The target is a YlxR family protein from Aeromicrobium.

Target sequence: MAQPLRQTGRLGEVVRTCIGCRQRSDKADLVRVVAVQGSTATVVTPDPHGTLPGRGAHLHPTVRCLDLATRRKAFGRALRVEGPLDLDAVAGAVTDREPQHDHEERNSAP

Starting nanobody, numbered sequentially along the chain: QWQLVESGGGLVQAGGSLRLSCTASGFTISLLPSGWYRQTAGNEREWVAAITRKGSTIYADSVKGRFTISRDNAKNTVYLQMNSLKPEDTAVYYCAAGFRINRIRDGNARYWGQGTPVTVSS

Here is the predicted structure of the unmutated complex.
Amino acid sequence: MAQPLRQTGRLGEVVRTCIGCRQRSDKADLVRVVAVQGSTATVVTPDPHGTLPGRGAHLHPTVRCLDLATRRKAFGRALRVEGPLDLDAVAGAVTDREPQHDHEERNSAP
Amino acid sequence: QWQLVESGGGLVQAGGSLRLSCTASGFTISLLPSGWYRQTAGNEREWVAAITRKGSTIYADSVKGRFTISRDNAKNTVYLQMNSLKPEDTAVYYCAAGFRINRIRDGNARYWGQGTPVTVSS
């Protein structure tokens, strides 16, 4: 049975694999990224609404999964691109997304 | 558990130097932009310096030429070398990581240290 990507309220959630930790998660808990060619590098570009064309990859918006994906060179492999990658936009998405670790101790300014 | 821990603050005479350190644990510091903010009593937190993921450095106008930010990835540590210190540099200095460069002055970083006080006496 193919899971419909646009349906709601059926089997619950669409599941994708995080390219960082390689765990399956609800797509709503992941950020989709696509490759967009820039002037000096391929920009790994967040696609939070799923509207950008091209091959996508999914990542938990956490520093842990960003770290794992970067160390494993998973962005280039998953997006089928060669050459230098610009990760600034996806690092920004990790910064902006609601923290998965709000139940853990966090450092913050007073 | 993820932390940023500052060290190196203290009391110094005007014209002197201090080097602040910020060591990250639980994540790799170079994955995110990181930098330093400072706060004086009764004022908003002010951006001081930042280093991008790629290693480019940017400074607030008030510290250009006197302060240098750097990063040692092997030690997972970001430094702020503060030279030619002035009494107006007196503040609590905070290490921060995970902010947007184009909104650096907003002070909205995801990870913060506890702060290290710096006092510059005349």
């Amino acid at each position: 049975m193919a899971q419909p990507l646009r349906q709601t309220g059926r089997l619950g959630e669409v599941v994708r694999t995080c390219i960082g930790c390689r765990q399956r998660s609800d797509k709503a808990d992941l950020v989709r990224v696509v490759a967009v060619q820039g002037s000096t590098a391929t920009v790994v570009t967040p696609d939070p609404h799923g509207t950008l064309p091209g091959r996508g990859a999914h990542l938990h918006p956490t520093v842990r999964c960003l770290d794992l994906a970067t160390r494993r060179k998973a962005f280039g492999r998953a997006l089928r691109v060669e050459g230098p990658l610009d990760l600034d936009a996806v690092a920004g998405a990790v910064t902006d997304r609601e923290p998965q670790h709000d139940h853990e101790e966090r450092n913050s300014a007073p | 558990q993820w932390q940023l821990v500052e060290s190196g603050g203290g009391l110094v005479q005007a014209g002197g130097s201090l080097r602040l350190s910020c060591t990250a644990s639980g994540f790799t510091i170079s994955l995110l932009p990181s930098g330093w903010y400072r706060q004086t009593a009764g004022n908003e937190r002010e951006w001081v310096a930042a280093i991008t993921r790629k290693g480019s450095t940017i400074y607030a106008d008030s510290v250009k030429g006197r302060f240098t930010i750097s990063r040692d990835n092997a030690k997972n540590t970001v430094y702020l070398q503060m030279n030619s210190l002035k009494p107006e540099d007196t503040a609590v200095y905070y290490c921060a990581a995970g902010f947007r460069i184009n909104r650096i002055r907003d002070g909205n970083a995801r990870y913060w240290g506890q702060g290290t006080p710096v006092t510059v006496s005349s």

Every structure and every effect on binding described here is a computed prediction, not a measurement.

The first variant, p.Ile101Ser in the binder's CDR3, is predicted to bind more tightly than the start. Ile101 has no lasting contact with the target, whereas Ser101 hydrogen-bonds through its backbone to target Asp96. The binder also shifts: its Arg110 gains a hydrogen bond to the backbone of target Thr95, its Tyr111 packs against and hydrogen-bonds to target Glu98, and its Arg100 loses a salt bridge to target Asp96. A smaller side chain may let the loop settle differently. This variant becomes the baseline.

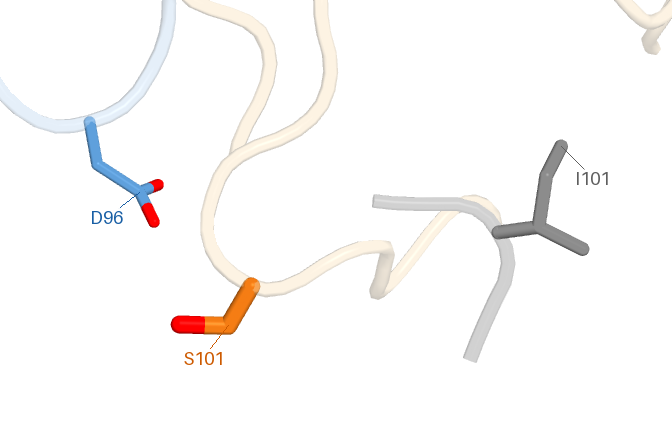
The p.Ile101Ser site near target Asp96, with the old binder overlaid on the new pose, the old side chain gray, the new one orange and target residues blue. Dashes in these pictures mark polar contacts in a single prediction; some don't hold up in repeat predictions, and the text doesn't count them.

In CDR2, p.Arg53His is predicted to bind far more weakly than the baseline. Binder Arg53 rests against target Leu87 and Asp88 and forms a salt bridge with the latter. With histidine, the binder cannot be placed reliably on the target. Shorter and mostly uncharged, histidine probably cannot sustain that pairing, and Arg53 stays.

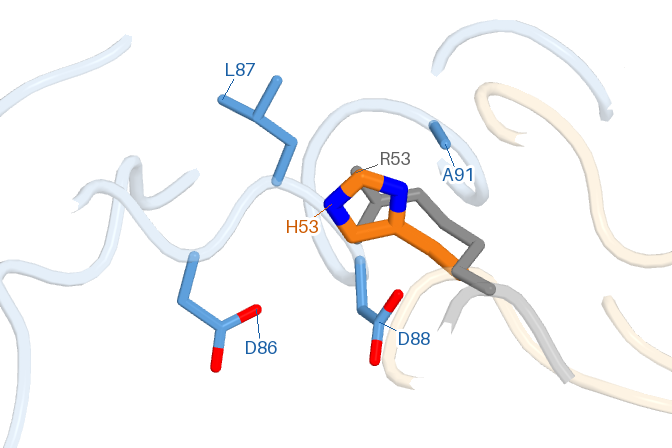
The p.Arg53His site with target Asp86, Leu87, Asp88 and Ala91.

The CDR3 variant p.Tyr111Glu is predicted to bind much more weakly. Binder Tyr111 lies against target Val63 and Glu98 and hydrogen-bonds to Glu98, while the variant has no convincing docked arrangement. Glutamate would remove a ring from beside the valine and bring a negative charge toward another, either of which could explain the loss.

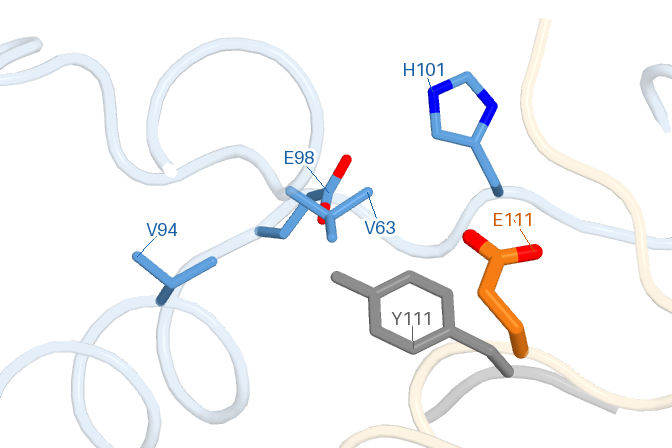
The p.Tyr111Glu variant overlaid on the earlier pose, with target Val63, Val94, Glu98 and His101.

With two CDR3 mutations, p.Ser101Gly/p.Asn108Asp, the binder is predicted to bind more tightly. Gly101 keeps the backbone hydrogen bond to target Asp96, which needs no side chain, and binder position 108 makes no persistent contact before or after. The contacts do not explain the gain, and neither mutation can be credited alone. Both pass into the baseline.

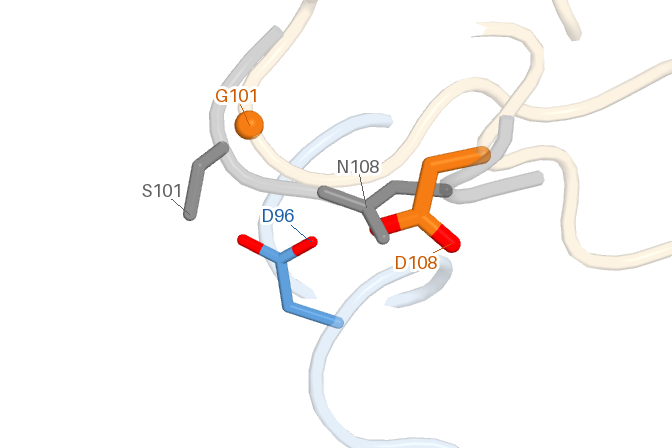
The p.Ser101Gly/p.Asn108Asp mutations, shown with target Asp96.

Next, p.Arg110Tyr in CDR3 is predicted to bind far more weakly. In this baseline, binder Arg110 packs against target Thr95 and Glu98 and hydrogen-bonds to the Glu98 backbone. Tyrosine yields no dependable model of the complex, perhaps because a broad, rigid ring cannot fit where a flexible chain does.

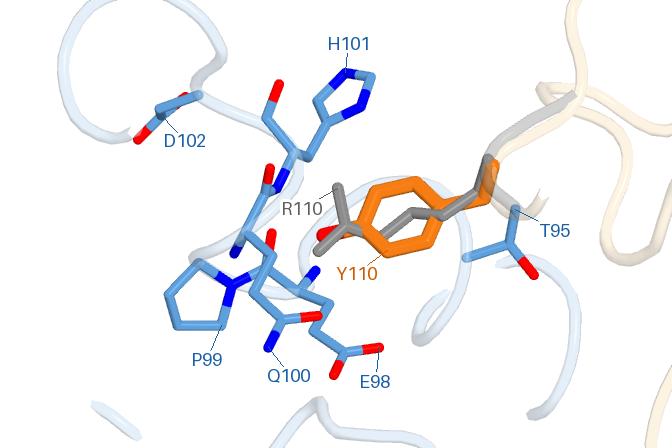
The p.Arg110Tyr variant overlaid on the earlier pose, with target Thr95 and Glu98 through Asp102.

Spanning CDR1 and CDR3, p.Leu31Tyr/p.Gly101Lys is predicted to bind much more weakly. Binder Leu31 sits against Leu66, Asp67 and Thr70 on a target helix, and binder Gly101 makes the backbone bond to target Asp96. The variant's placement is uncertain. Both mutations add bulk that could crowd the interface, but their effects cannot be separated.

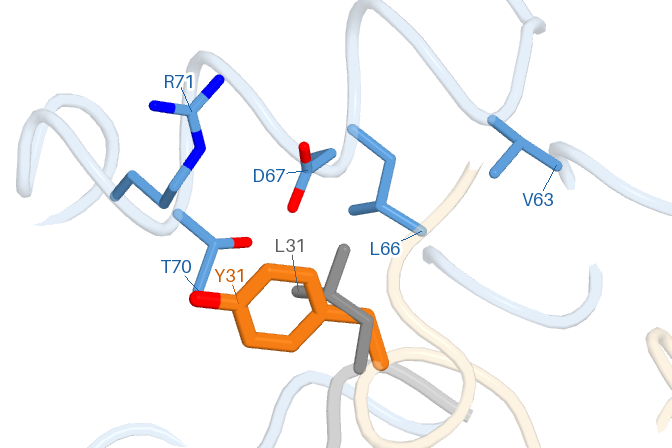
The p.Leu31Tyr site with target Val63, Leu66, Asp67, Thr70 and Arg71.

The variant p.Arg110Ala is predicted to bind about as tightly as the baseline. Arginine's contacts with target Thr95 and Glu98 give way to a hydrogen bond between the backbones of binder Ala110 and target His101. Meanwhile, binder Arg100 gains hydrogen bonds to the backbone of target Thr95, Asp96 and Glu98, which may offset the loss. A positive charge at position 110 thus seems dispensable, though the baseline is unchanged.

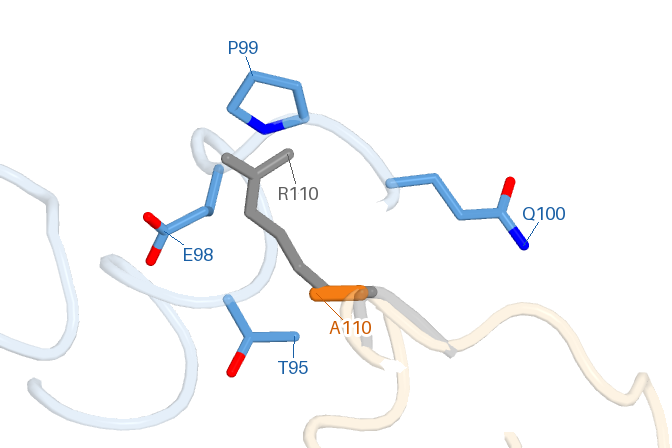
The p.Arg110Ala site, with the old binder overlaid on the new pose, near target Thr95, Glu98, Pro99 and Gln100.

In CDR1, p.Leu31Arg is predicted to bind far more weakly. Leucine's packing against target Leu66, Asp67 and Thr70 is replaced by no well-defined binding mode. An arginine near target Asp67 might look attractive, but the result suggests that compact, nonpolar packing matters more here than a possible charge pair.

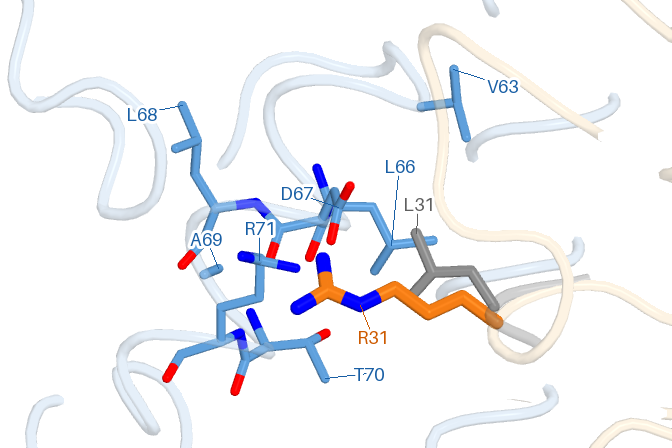
The p.Leu31Arg variant overlaid on the earlier pose, with target Val63 and Leu66 through Arg71.

Tried on the current baseline, p.Tyr111Glu is again predicted to bind much more weakly. Binder Tyr111 still touches target Val63 and hydrogen-bonds to target Glu98, and glutamate again leaves the complex poorly defined. The mutations at binder positions 101 and 108 evidently do not make an acid acceptable here.

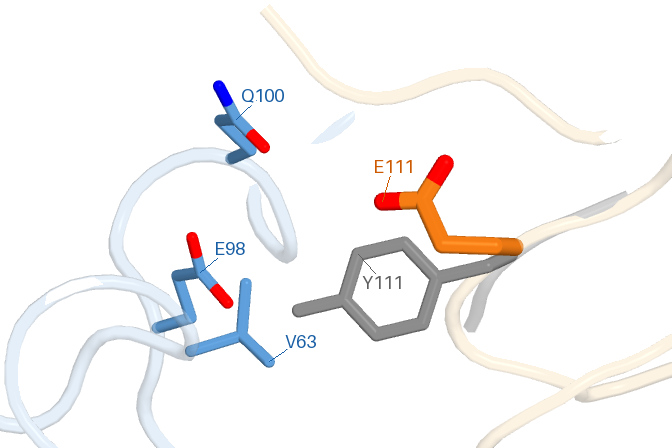
The p.Tyr111Glu variant overlaid on the earlier pose, with target Val63, Glu98 and Gln100.

A binder carrying p.Phe27Leu in CDR1 is predicted to bind far more weakly. Phe27 leans on target Val63, and with leucine no trustworthy pose emerges. Both residues are hydrophobic, so the ring's reach or flat shape probably matters, whether for covering the valine or for supporting the loop.

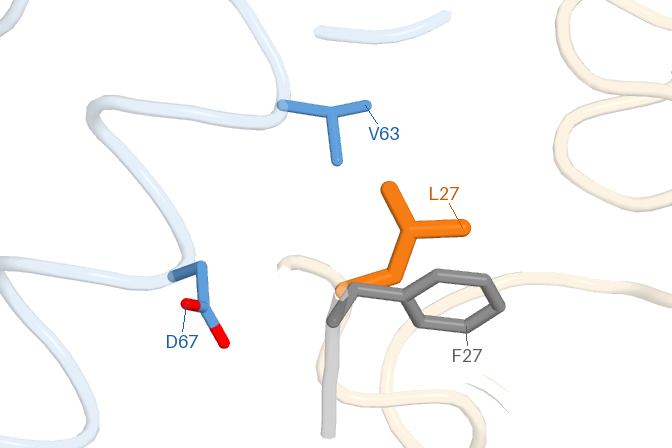
The p.Phe27Leu site with target Val63 and Asp67.

The CDR1 and CDR2 variant p.Leu31Met/p.Lys54Tyr is predicted to bind much more weakly. In the baseline, Leu31 contacts the target helix and Lys54 forms salt bridges with Asp86 and Asp88 of the target; the variant has no clear docking position. Losing the positive charge is a plausible cause, but methionine's longer, unbranched shape could also contribute.

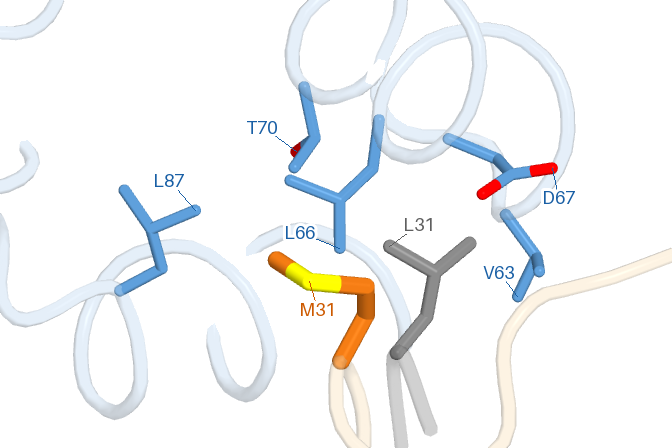
The p.Leu31Met site with target Val63, Leu66, Asp67, Thr70 and Leu87.

Back in CDR3, p.Arg110Leu is predicted to bind more tightly. Leu110 gives up arginine's hydrogen bond but keeps the packing against target Thr95 and Glu98 and extends it to target His101. The pose shifts, binder Tyr111 loses its hydrogen bond to target Glu98, and binder Arg100 gains bonds to the backbone of target Thr95, Asp96 and Glu98. Alanine allows those same Arg100 bonds without a net gain, so leucine's additional packing may make the difference. Leu110 joins the baseline.

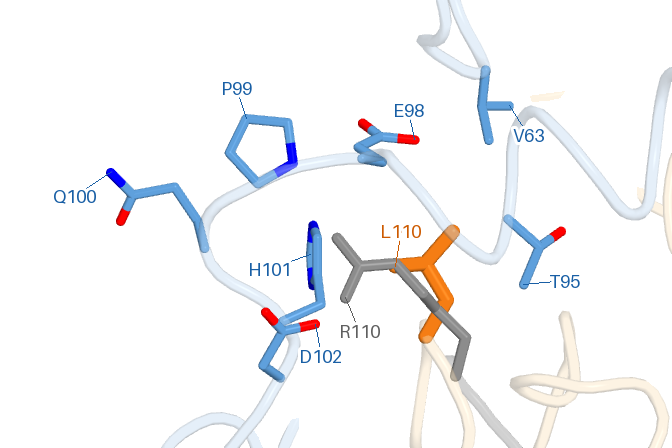
The p.Arg110Leu site with target Val63, Thr95 and Glu98 through Asp102.

In the same loop, p.Arg100His is predicted to bind far more weakly. His100 still packs against target Thr95 and also meets target Gln100, to which binder Asp108 gains a hydrogen bond. However, the bonds to the backbone of target Thr95, Asp96 and Glu98 disappear. Arginine's long side chain can donate hydrogen bonds to several carbonyls at once, a role histidine seems unable to fill.

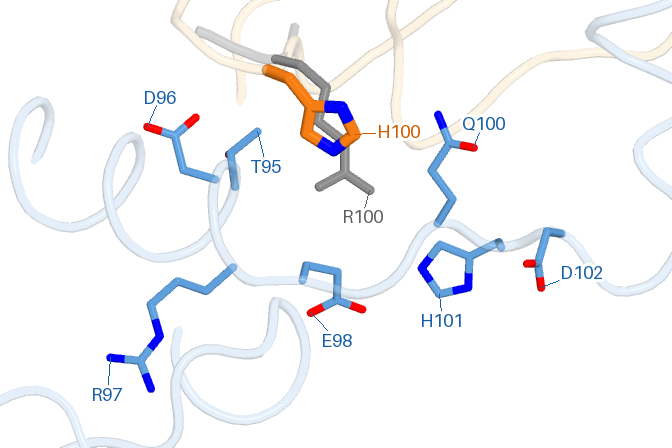
The p.Arg100His site with target Thr95 through Glu98 and Gln100 through Asp102.

Near the start of CDR3, p.Gly98Asn gives a binder predicted to bind much more weakly. Binder Gly98 only grazes target Thr95, and asparagine leaves the binding mode unresolved. So slight a contact explains little, although there may be no room for a side chain, or the loop may need glycine's backbone freedom.

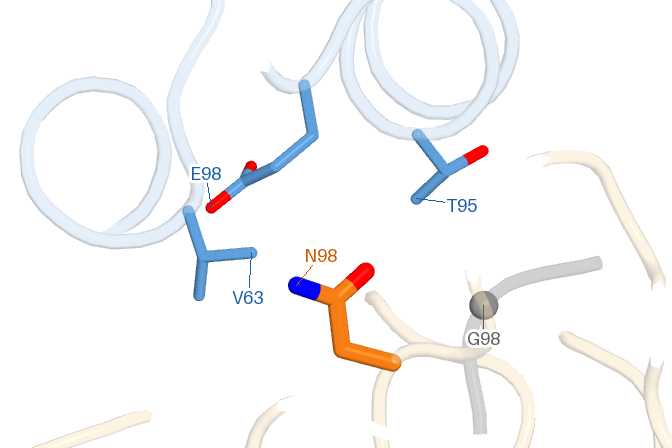
The p.Gly98Asn site with target Val63, Thr95 and Glu98.

Further along CDR3, p.Ala109Met is predicted to bind far more weakly. Binder Ala109 has no stable contact with the target, yet the methionine variant cannot be docked with confidence. The contacts offer no explanation; an indirect effect on loop shape is possible.

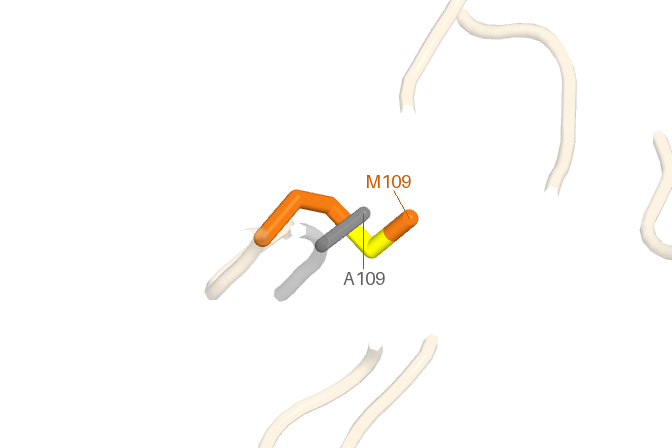
The p.Ala109Met site, with no target residue near enough to draw.

The CDR1 variant p.Leu32Tyr is predicted to bind much more weakly. Binder Leu32 shares target Val63 with binder Phe27 and Tyr111, and replacing it produces no credible arrangement of the pair. A larger ring with a polar tip may overfill this hydrophobic cluster.

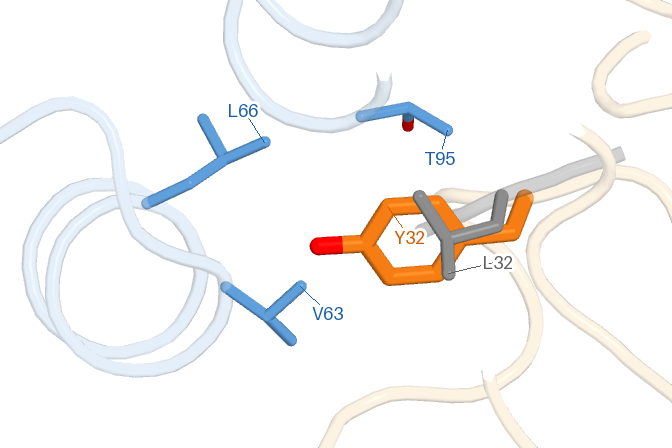
The p.Leu32Tyr site with target Val63, Leu66 and Thr95.

With p.Leu110Asp, the binder is predicted to bind far more weakly. Leu110 lies against target Thr95, Glu98 and His101, whereas aspartate leaves the binder without a reliable position. It offers little nonpolar surface and would put a negative charge near target Glu98. Since the smaller alanine is tolerated, charge is the likelier problem.

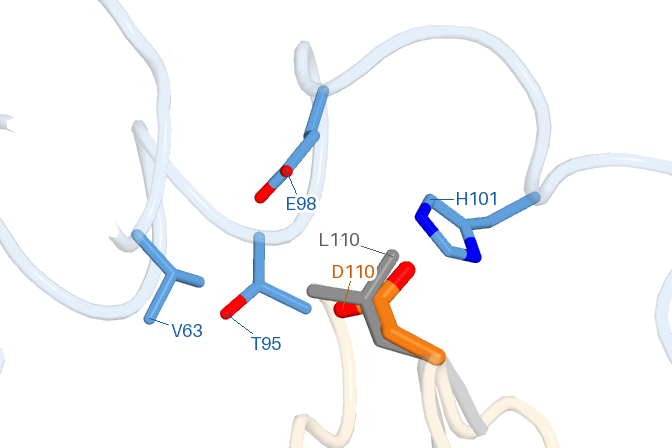
The p.Leu110Asp variant overlaid on the earlier pose, with target Val63, Thr95, Glu98 and His101.

The CDR2 and CDR3 variant p.Lys54Met/p.Leu110Gln is predicted to bind much more weakly, and its pose is uncertain. Methionine removes the charge that pairs with target Asp86 and Asp88, while glutamine puts a polar amide where leucine meets target Thr95, Glu98 and His101. Either or both could be responsible, and neither is kept.

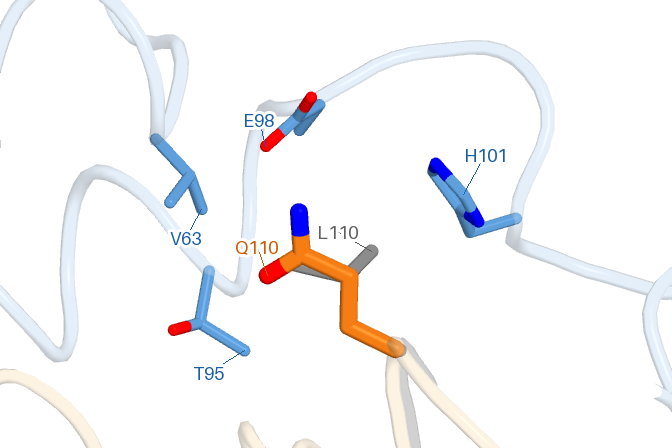
The p.Leu110Gln site, with the variant overlaid on the earlier pose, near target Val63, Thr95, Glu98 and His101.

The best design overall is p.Ile101Gly/p.Asn108Asp/p.Arg110Leu. It is predicted to bind far more tightly than the start, and its interface is modelled with moderate confidence.

Final sequence: QWQLVESGGGLVQAGGSLRLSCTASGFTISLLPSGWYRQTAGNEREWVAAITRKGSTIYADSVKGRFTISRDNAKNTVYLQMNSLKPEDTAVYYCAAGFRGNRIRDGDALYWGQGTPVTVSS

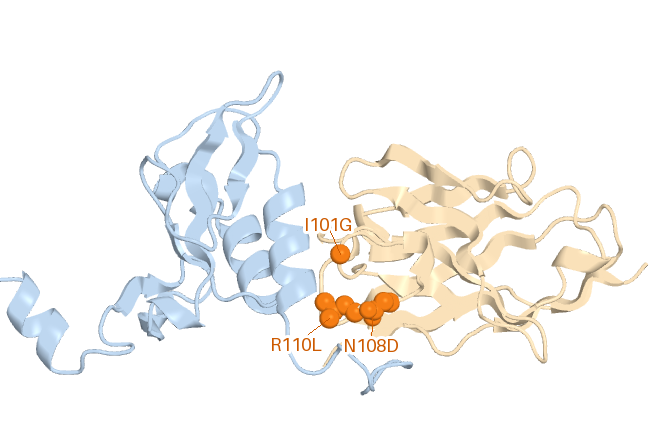
The whole final complex, with the target pale blue, the binder pale orange and the side chains that differ from the start as orange spheres.

Against this target, the predictions favor closely fitted hydrophobic side chains along the helix bearing Val63. Binder Phe27, Leu32 and Tyr111 gather on that valine, while binder Leu31 covers target Asp67 and Thr70. Binder Thr28 hydrogen-bonds to target Asp67 and framework Trp112 rests on target Arg106, though no variant tests either. Opposite target Asp86 and Asp88, the predictions favor long, positive side chains at binder positions 53 and 54, with firmer evidence for Arg53 because Lys54 is never mutated alone.

Along target Thr95 to His101, they favor binder Arg100 for bonding to the target backbone, a small residue at binder position 101, and a medium aliphatic side chain such as leucine at 110. Binder Asp108 is retained, but its own contribution is unknown. The binder changes they disfavor are acids at 110 or 111, tyrosine at 32 or 110, arginine at 31, leucine in place of the ring at 27, histidine in place of arginine at 53 or 100, and added bulk at Gly98 or Ala109, even though those two make little or no contact with the target.